# A minibinder against a rubrerythrin diiron-binding domain

The target was a rubrerythrin diiron-binding domain-containing protein from an Acidobacteriota bacterium: MPTVETGANALTEQQLGLMIQYTVEAYKTFEKLAENLPNPMAATMFQQFAEDEREHRDLIELKIQAAGASRVRVTLGGDLLFQDILEGDLSFREMTEFLIARERTMEKKLNEYGRGASPVDRYLLIYLAAGKRAHIVELERELELIKLDPDWFKREDAQWRIVHGPRAE

The starting minibinder had 67 residues: MSKYLKKLLELLEKRGESSSPGDYEEFYDAFKEFLKEFGKPDERDKLILEAIREAFDEYDEDIEFKQ

Here is the predicted structure of the unmutated complex.
């Protein structure tokens, strides 16, 4: 039998499971935003984000298959949870800030995994983390629009409520 | 599997077979050519390339400290 590579830095099934679960939750969130936001530029941006997460999930699944690993179900905790954004009463601005925080946390976690990873896994982790950085920059650009047009989020939030009804409370 | 995803996976896996410093430059150049083939360079692609370059620089520093 070939010797199992034991570089201490191979991605674990738990790490891979967390990465997949995050991409699944992010995909669902971005897809719903893309389908329901009335501003077409914002909707297009979130559609691209959703496609990015689908790509990332597929890459991670191929890595799992190549490693002969089992797919482990992981429950996202704390600062990686998405459920509040879909069921809360966040304004569009608050939602954008929430997404930035989640993406920043995941970027940091992917970079931490990469610093400990073997070269085989390192380039995948770098690529995934770079995707989170790009999402963060694009979301921060949305927040800059508030400085240039103070009514920007008011119009987006009003249109959001017309399409989806009042938020809880 | 899309032609894009298959090509991307091949590029990522090829780098996993090597760890020399010259290989990071080769990967970076290959990834830039990949982006030209499957998309037009735009601001988003530039952000991804910059983040990748920063990550390479950080990993090289970690390797040197452990030697």
């Amino acid at each position: 039998m070939p010797t199992v590579e034991t570089g201490a830095n191979a991605l674990t099934e738990q790490q891979l499971g967390l990465m997949i679960q995050y991409t699944v939750e992010a995909y669902k969130t971005f897809e719903k935003l893309a389908e329901n936001l009335p501003n077409p530029m914002a909707a297009t941006m979130f559609q691209q984000f959703a496609e990015d997460e689908r790509e990332h999930r597929d890459l991670i699944e191929l890595k799992i298959q190549a490693a002969g690993a089992s797919r482990v179900r992981v429950t996202l905790g704390g600062d990686l949870l998405f459920q509040d954004i879909l069921e809360g009463d966040l304004s569009f601005r608050e939602m954008t800030e929430f997404l930035i925080a989640r993406e920043r946390t995941m970027e940091k976690k992917l970079n931490e995994y990469g610093r400990g990873a073997s070269p085989v896994d390192r380039y995948l982790l770098i690529y995934l983390a770079a995707g989170k950085r790009a999402h963060i920059v694009e979301l921060e650009r949305e927040l800059e629009l508030i400085k240039l047009d103070p009514d920007w989020f008011k119009r987006e939030d009003a249109q959001w409520r017309i399409v989806h009804g009042p938020r809880a409370e | 599997m899309s032609k894009y995803l298959k090509k991307l996976l091949e590029l990522l896996e090829k780098r996993g077979e090597s760890s020399s410093p010259g290989d990071y430059e080769e990967f970076y150049d290959a990834f830039k050519e990949f982006l030209k083939e499957f998309g037009k360079p735009d601001e988003r692609d530039k952000l991804i390339l910059e983040a990748i370059r920063e990550a390479f620089d950080e990993y090289d520093e970690d390797i040197e400290f452990k030697q």

The site was a helical target surface whose hydrophobic residues, including L59, Y123, I126 and Y127, were bordered by charged ones such as D52, E55, R133 and E138. The binder met it mainly through helices 1 and 3. Every structure and binding effect described here came from computation rather than experiment. Each design was made by mutating the template, the best binder up to that point, and was compared with it.

## Helices 1 and 3

The first design combined L8→M and Y59→R. L8 had rested against target L59 and Y127, and Y59 against target R122. Engineered into the template, the pair loosened predicted binding. The complex could not be modelled reliably; an arginine beside target R122 might be repelled, but either mutation could have been responsible.

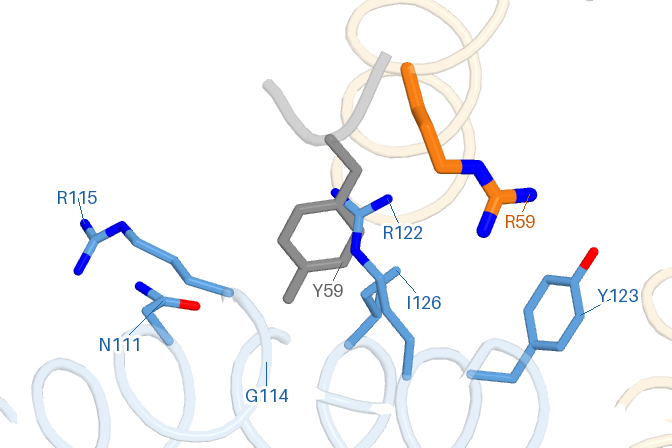
Y59→R near target N111, R115 and R122, with the old side chain gray, the new one orange and target residues blue. These views use one predicted model apiece and draw its polar contacts as dashes; the text follows the consensus of the predictions, so the two can differ.

L5→F replaced a helix 1 leucine lying against target E55, D58 and L59. With this mutation, the modelled complex seemed more loosely bound. Its geometry was uncertain, though a rigid ring plausibly fitted this space less well than leucine.

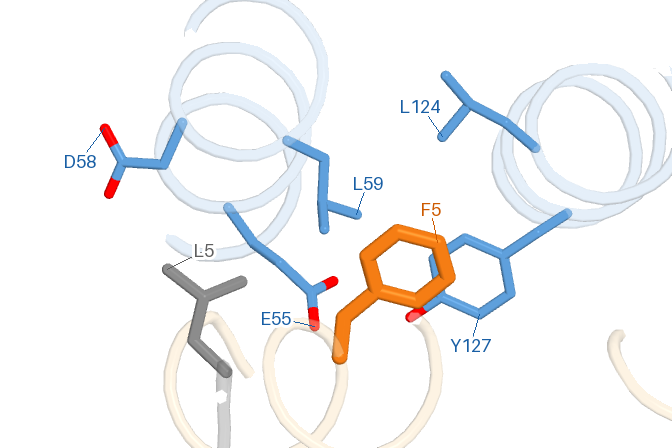
L5→F overlaid on the template's pose, near target E55, D58 and L59.

G16→K and A51→F came next. G16 had grazed target P119, V120 and Y123, while A51 sat against target A130 and R133. In this variant, the predicted interaction was greatly weakened. No dependable arrangement emerged, and crowding at position 51 was one possible cause.

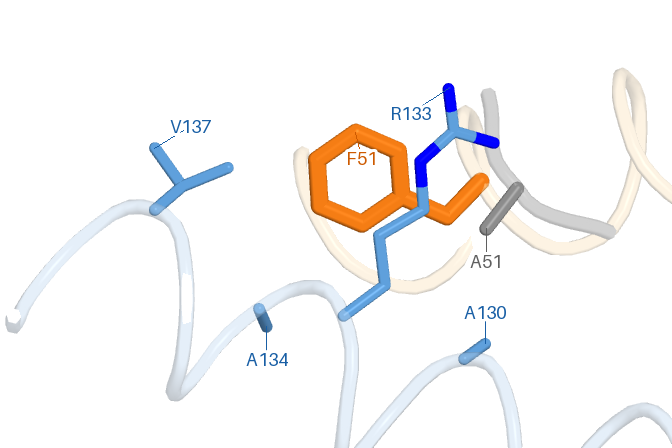
A51→F beside target A130, R133 and A134.

Y4→E and R44→A altered a hydrogen bond donor to target E55 and an arginine that touched target Q48 and formed salt bridges with target D52 and E138. The binder ended up with far worse predicted binding and no clear placement. Losing a positive charge and adding a negative one probably suited this acidic patch poorly.

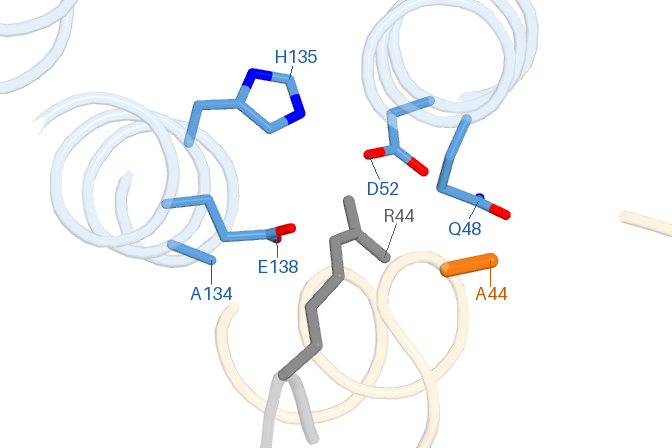
R44→A overlaid on the template's pose, near target Q48, D52 and E138.

A51→E and Y59→H changed the helix 3 residues facing target A130 and R133, and target R122, respectively. Together they sharply loosened predicted binding. The model was too uncertain to read, but a glutamate at 51 may have been costly to bury, even near an arginine.

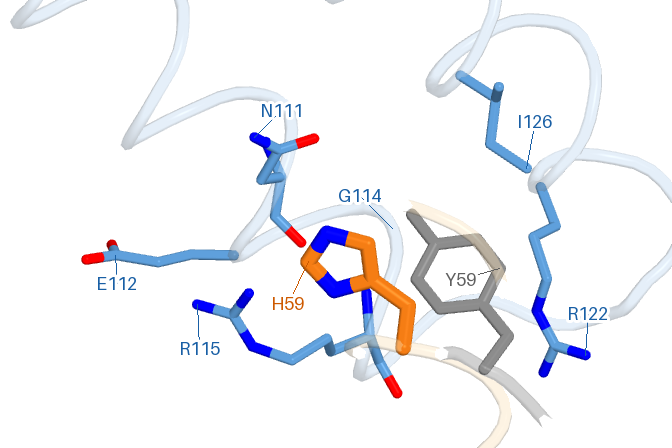
Y59→H overlaid on the template's pose, near target N111, R115 and R122.

## Along helix 3

I52→V shortened a side chain in contact with target I126. With the valine, the modelled complex seemed about as tightly bound, and the template was retained. V52 met target Y127 and A130 instead, suggesting that either branched hydrophobic residue could serve.

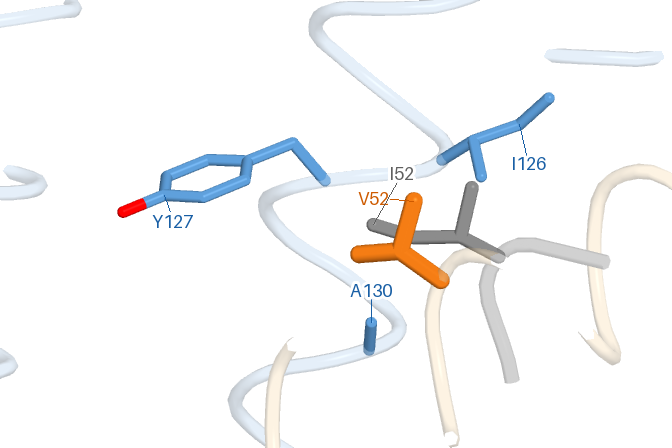
I52→V among target I126, Y127 and A130.

G16→D and Y59→L revisited the glycine skirting target P119, V120 and Y123 and the tyrosine against target R122. In this design, the predicted interaction was weakened. Without a trustworthy structure, the loss of the aromatic ring could not be separated from that of the flexible glycine.

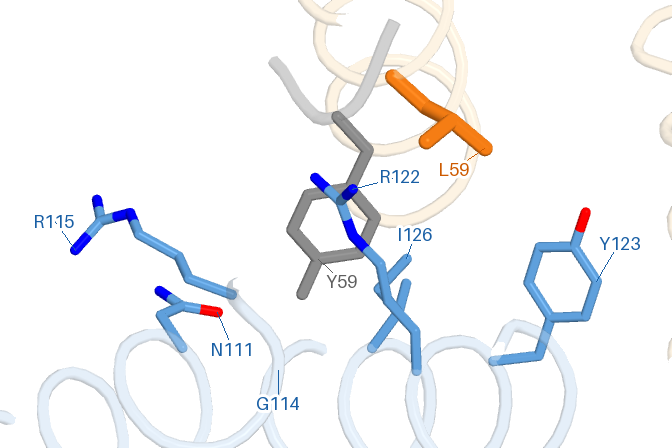
Y59→L near target N111, R122 and I126.

R44→I removed the arginine bridging target D52 and E138, while F56→L replaced a ring lying against target Y123 and I126. As for this pair, the binder was predicted to bind worse. Its placement was unresolved, but isoleucine cannot form salt bridges and leucine offers less surface than phenylalanine.

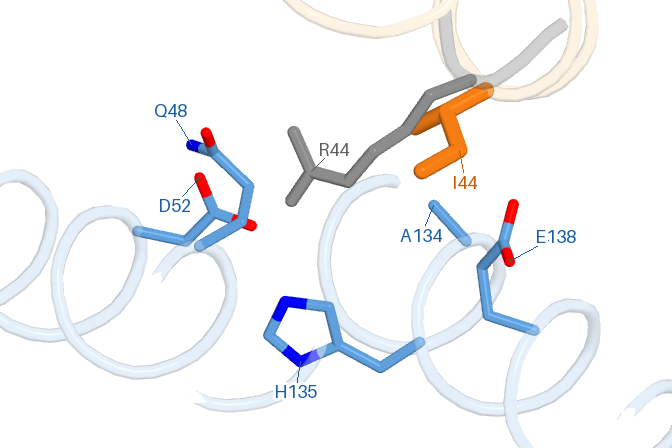
R44→I near target Q48, D52 and E138.

A55→I enlarged a helix 3 residue that touched only target I126. Introduced into the template, it tightened predicted binding substantially, and this design became the new template. I55 reached target I126, A129, A130 and R133, apparently filling space that alanine had left empty. Binder F27 also gained contact with target Y123, and binder Y59 hydrogen-bonded to the backbone of target N111, although binder Y4 and L47 each lost some packing.

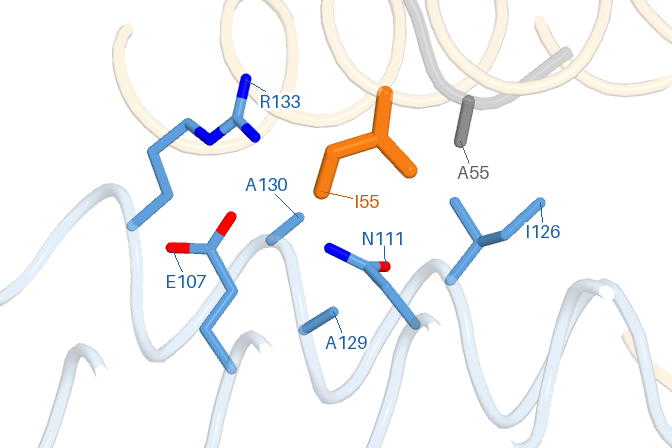
A55→I beside target I126, A129, A130 and R133.

## The ends of helix 1 and the surface around target R133

E17→L altered a helix 1 residue that only brushed target P119 and V120. With leucine there, the modelled complex seemed more loosely bound. L17 remained marginal, while binder L5, L8 and L12 lost contacts and binder E58 approached the like-charged target E107. The added hydrophobic surface apparently found little to cover.

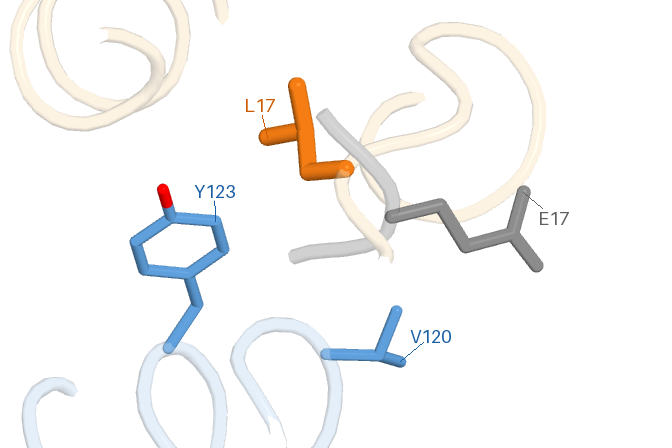
E17→L near target V120 and Y123.

Y4→N replaced a tyrosine that, in this template, scarcely reached target E55. In the variant, the predicted interaction was essentially preserved, and the template stood. N4 made no persistent target contact, implying that the tyrosine had contributed little here.

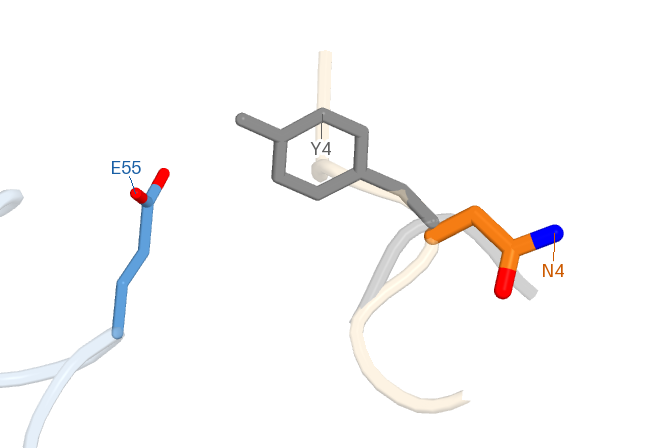
Y4→N near target E55.

A51→W and E54→R changed the alanine against target A130 and R133 and the glutamate salt-bridged to that arginine. The binder ended up binding far worse in the prediction, with no credible docking. Tryptophan's bulk and the charge reversal beside target R133 were both plausible causes.

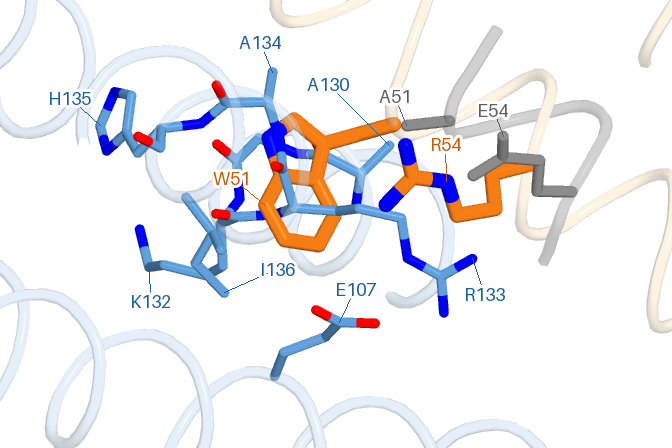
A51→W and E54→R overlaid on the template's pose, near target A130, R133 and A134.

R15→A shortened a residue touching target Y123, and E58→I removed another salt bridge to target R133. Engineered into the template, the pair tightened predicted binding, and both were carried forward. A15 still met target Y123, while I58 only skimmed target E107, N111 and R133. Binder I48, E54 and I55 gained contacts with target A130, R133 and E107, respectively, though some others were lost. Removing an acid near target E107 may have helped, but neither mutation was tested alone.

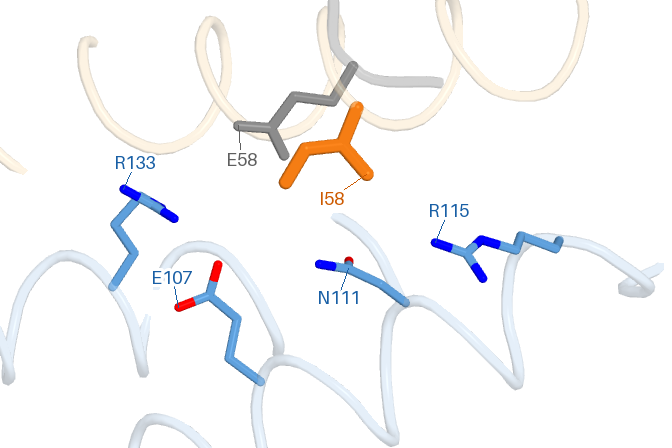
E58→I near target E107, N111 and R133.

D23→F changed a helix 2 residue at the fringe of target Y123, and A51→Y the alanine facing target A130 and R133. With both, the modelled complex seemed much more loosely bound. F23 rested on target Y123 and Y51 hydrogen-bonded to target E107 and N111, but the binder moved, and its R44 lost the salt bridge to target E138. The new contacts may have come at the expense of the overall fit.

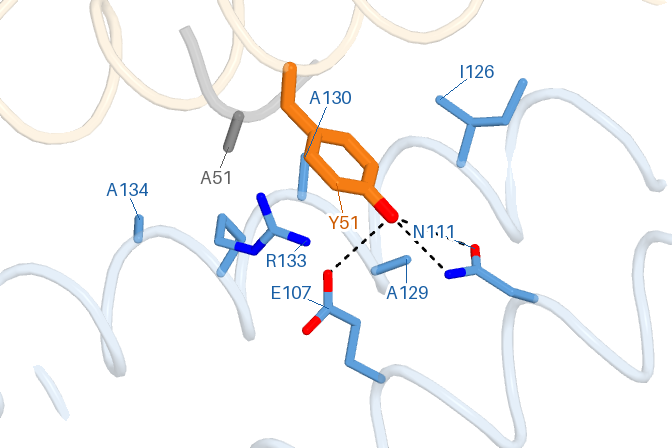
A51→Y among target E107, N111, A130 and R133.

## Around target Y123 and its neighbours

L8→W and F27→V replaced residues lying against target Y127 and Y123, respectively. In this variant, the predicted interaction was severely weakened. No reliable complex was obtained; overfilling one position or hollowing out the other could have disturbed the interface or the binder's fold.

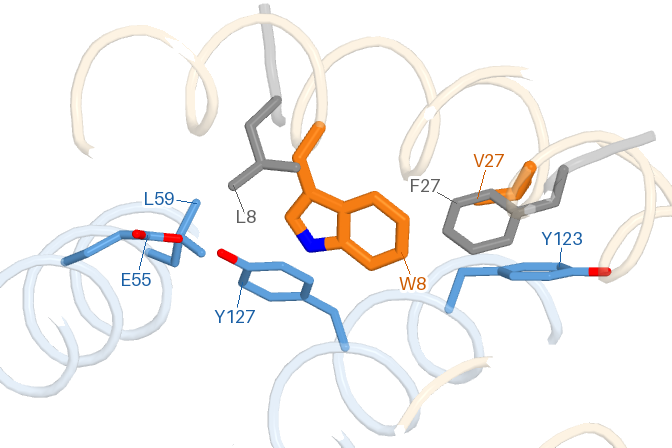
L8→W and F27→V overlaid on the template's pose, near target L59, Y123 and Y127.

L12→M changed a helix 1 leucine against target Y123 and L124, and S19→D a loop serine with no lasting target contact. As for this design, the binder was predicted to bind better, and it became the template. M12 added contact with target Y127, and D19 met target P119. Methionine's flexible reach may have suited the aromatic patch, although either mutation could have supplied the gain.

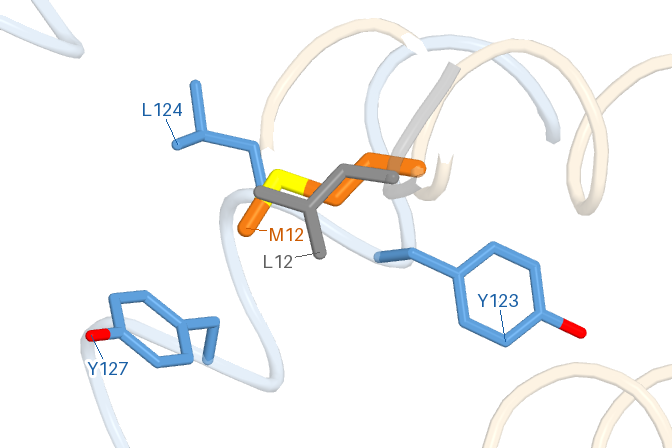
L12→M among target Y123, L124 and Y127.

Y59→K replaced a tyrosine now nestled against target N111, G114, R122 and I126. On its own, the mutation markedly loosened predicted binding. K59 had no stable hold on the target, and binder I48, E54 and I55 lost contacts. Since the earlier arginine, histidine and leucine variants also fared worse, albeit with accompanying mutations, this surface probably favored tyrosine's broad ring.

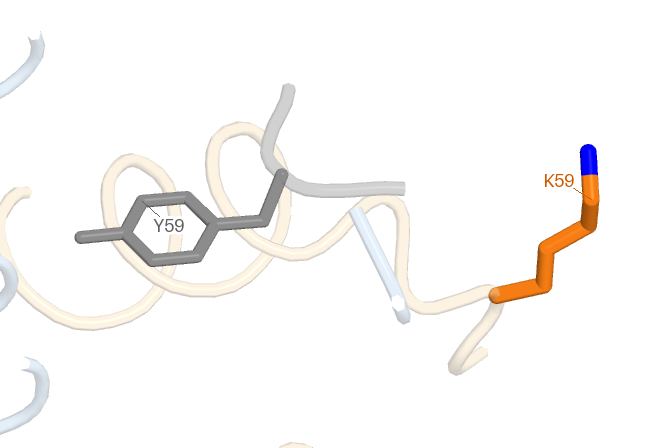
Y59→K with the template overlaid on the new pose, where no target residue lies close enough to be drawn.

L9→M and Y24→A altered a helix 1 leucine on target L62 and a helix 2 tyrosine on target Y123. With the pair, the modelled complex seemed far more loosely bound. M9 extended to target L59 and K63, but A24 hardly reached target Y123, and binder I55 lost contact with target E107. The missing ring was a plausible but unproven cause.

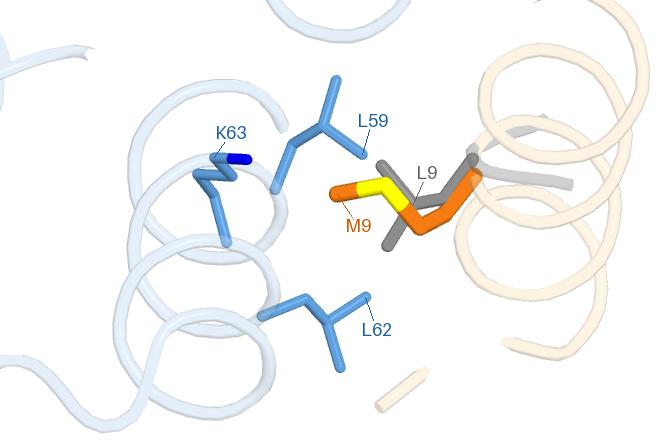
L9→M beside target L59, L62 and K63.

Y4→F removed the hydroxyl that hydrogen-bonded to target E55 in this template, and A51→T enlarged the residue against target A130 and R133. In this variant, the predicted interaction was much weaker, and the structure was uncertain. Asparagine had been tolerated at position 4 in an earlier template, so suspicion fell on position 51, where even threonine may have been too large.

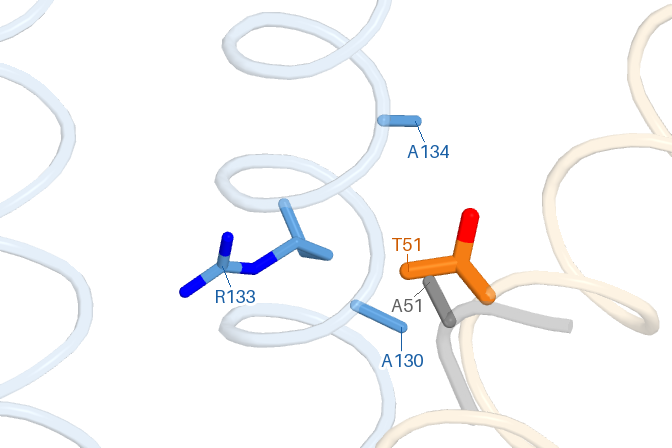
A51→T beside target A130, R133 and A134.

## The interface as a whole

The best design carried L12→M, R15→A, S19→D, A55→I and E58→I: MSKYLKKLLELMEKAGESDSPGDYEEFYDAFKEFLKEFGKPDERDKLILEAIREIFDIYDEDIEFKQ

Its interface was modelled with confidence, and its predicted binding was far better than that of the starting binder.

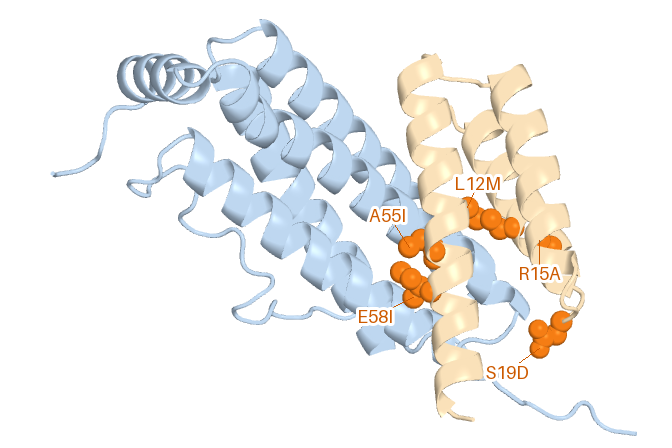
The final complex, with the target pale blue, the binder pale orange and side chains that differ from the start as orange spheres.

The predictions favored a closely fitted hydrophobic face on helix 3. The clearest evidence supported isoleucine at binder position 55, covering target I126, A129 and A130, and tyrosine at 59, against target N111 and R122. Position 52 accepted isoleucine or valine. Position 51 appeared to need alanine: every larger residue accompanied a large loss, although none was tested alone.

On helices 1 and 2, the predictions favored leucine at 5 and, less directly, leucines at 8 and 9, methionine at 12 and aromatic rings at 24 and 27, together covering target L59, L62, Y123 and Y127. At the rim, paired mutations suggested keeping binder R44 opposite target D52 and E138, and binder E54 opposite target R133. The changes to avoid were bulk at 5, 8 or 51, a positive charge at 54 or 59, and leucine at the peripheral position 17.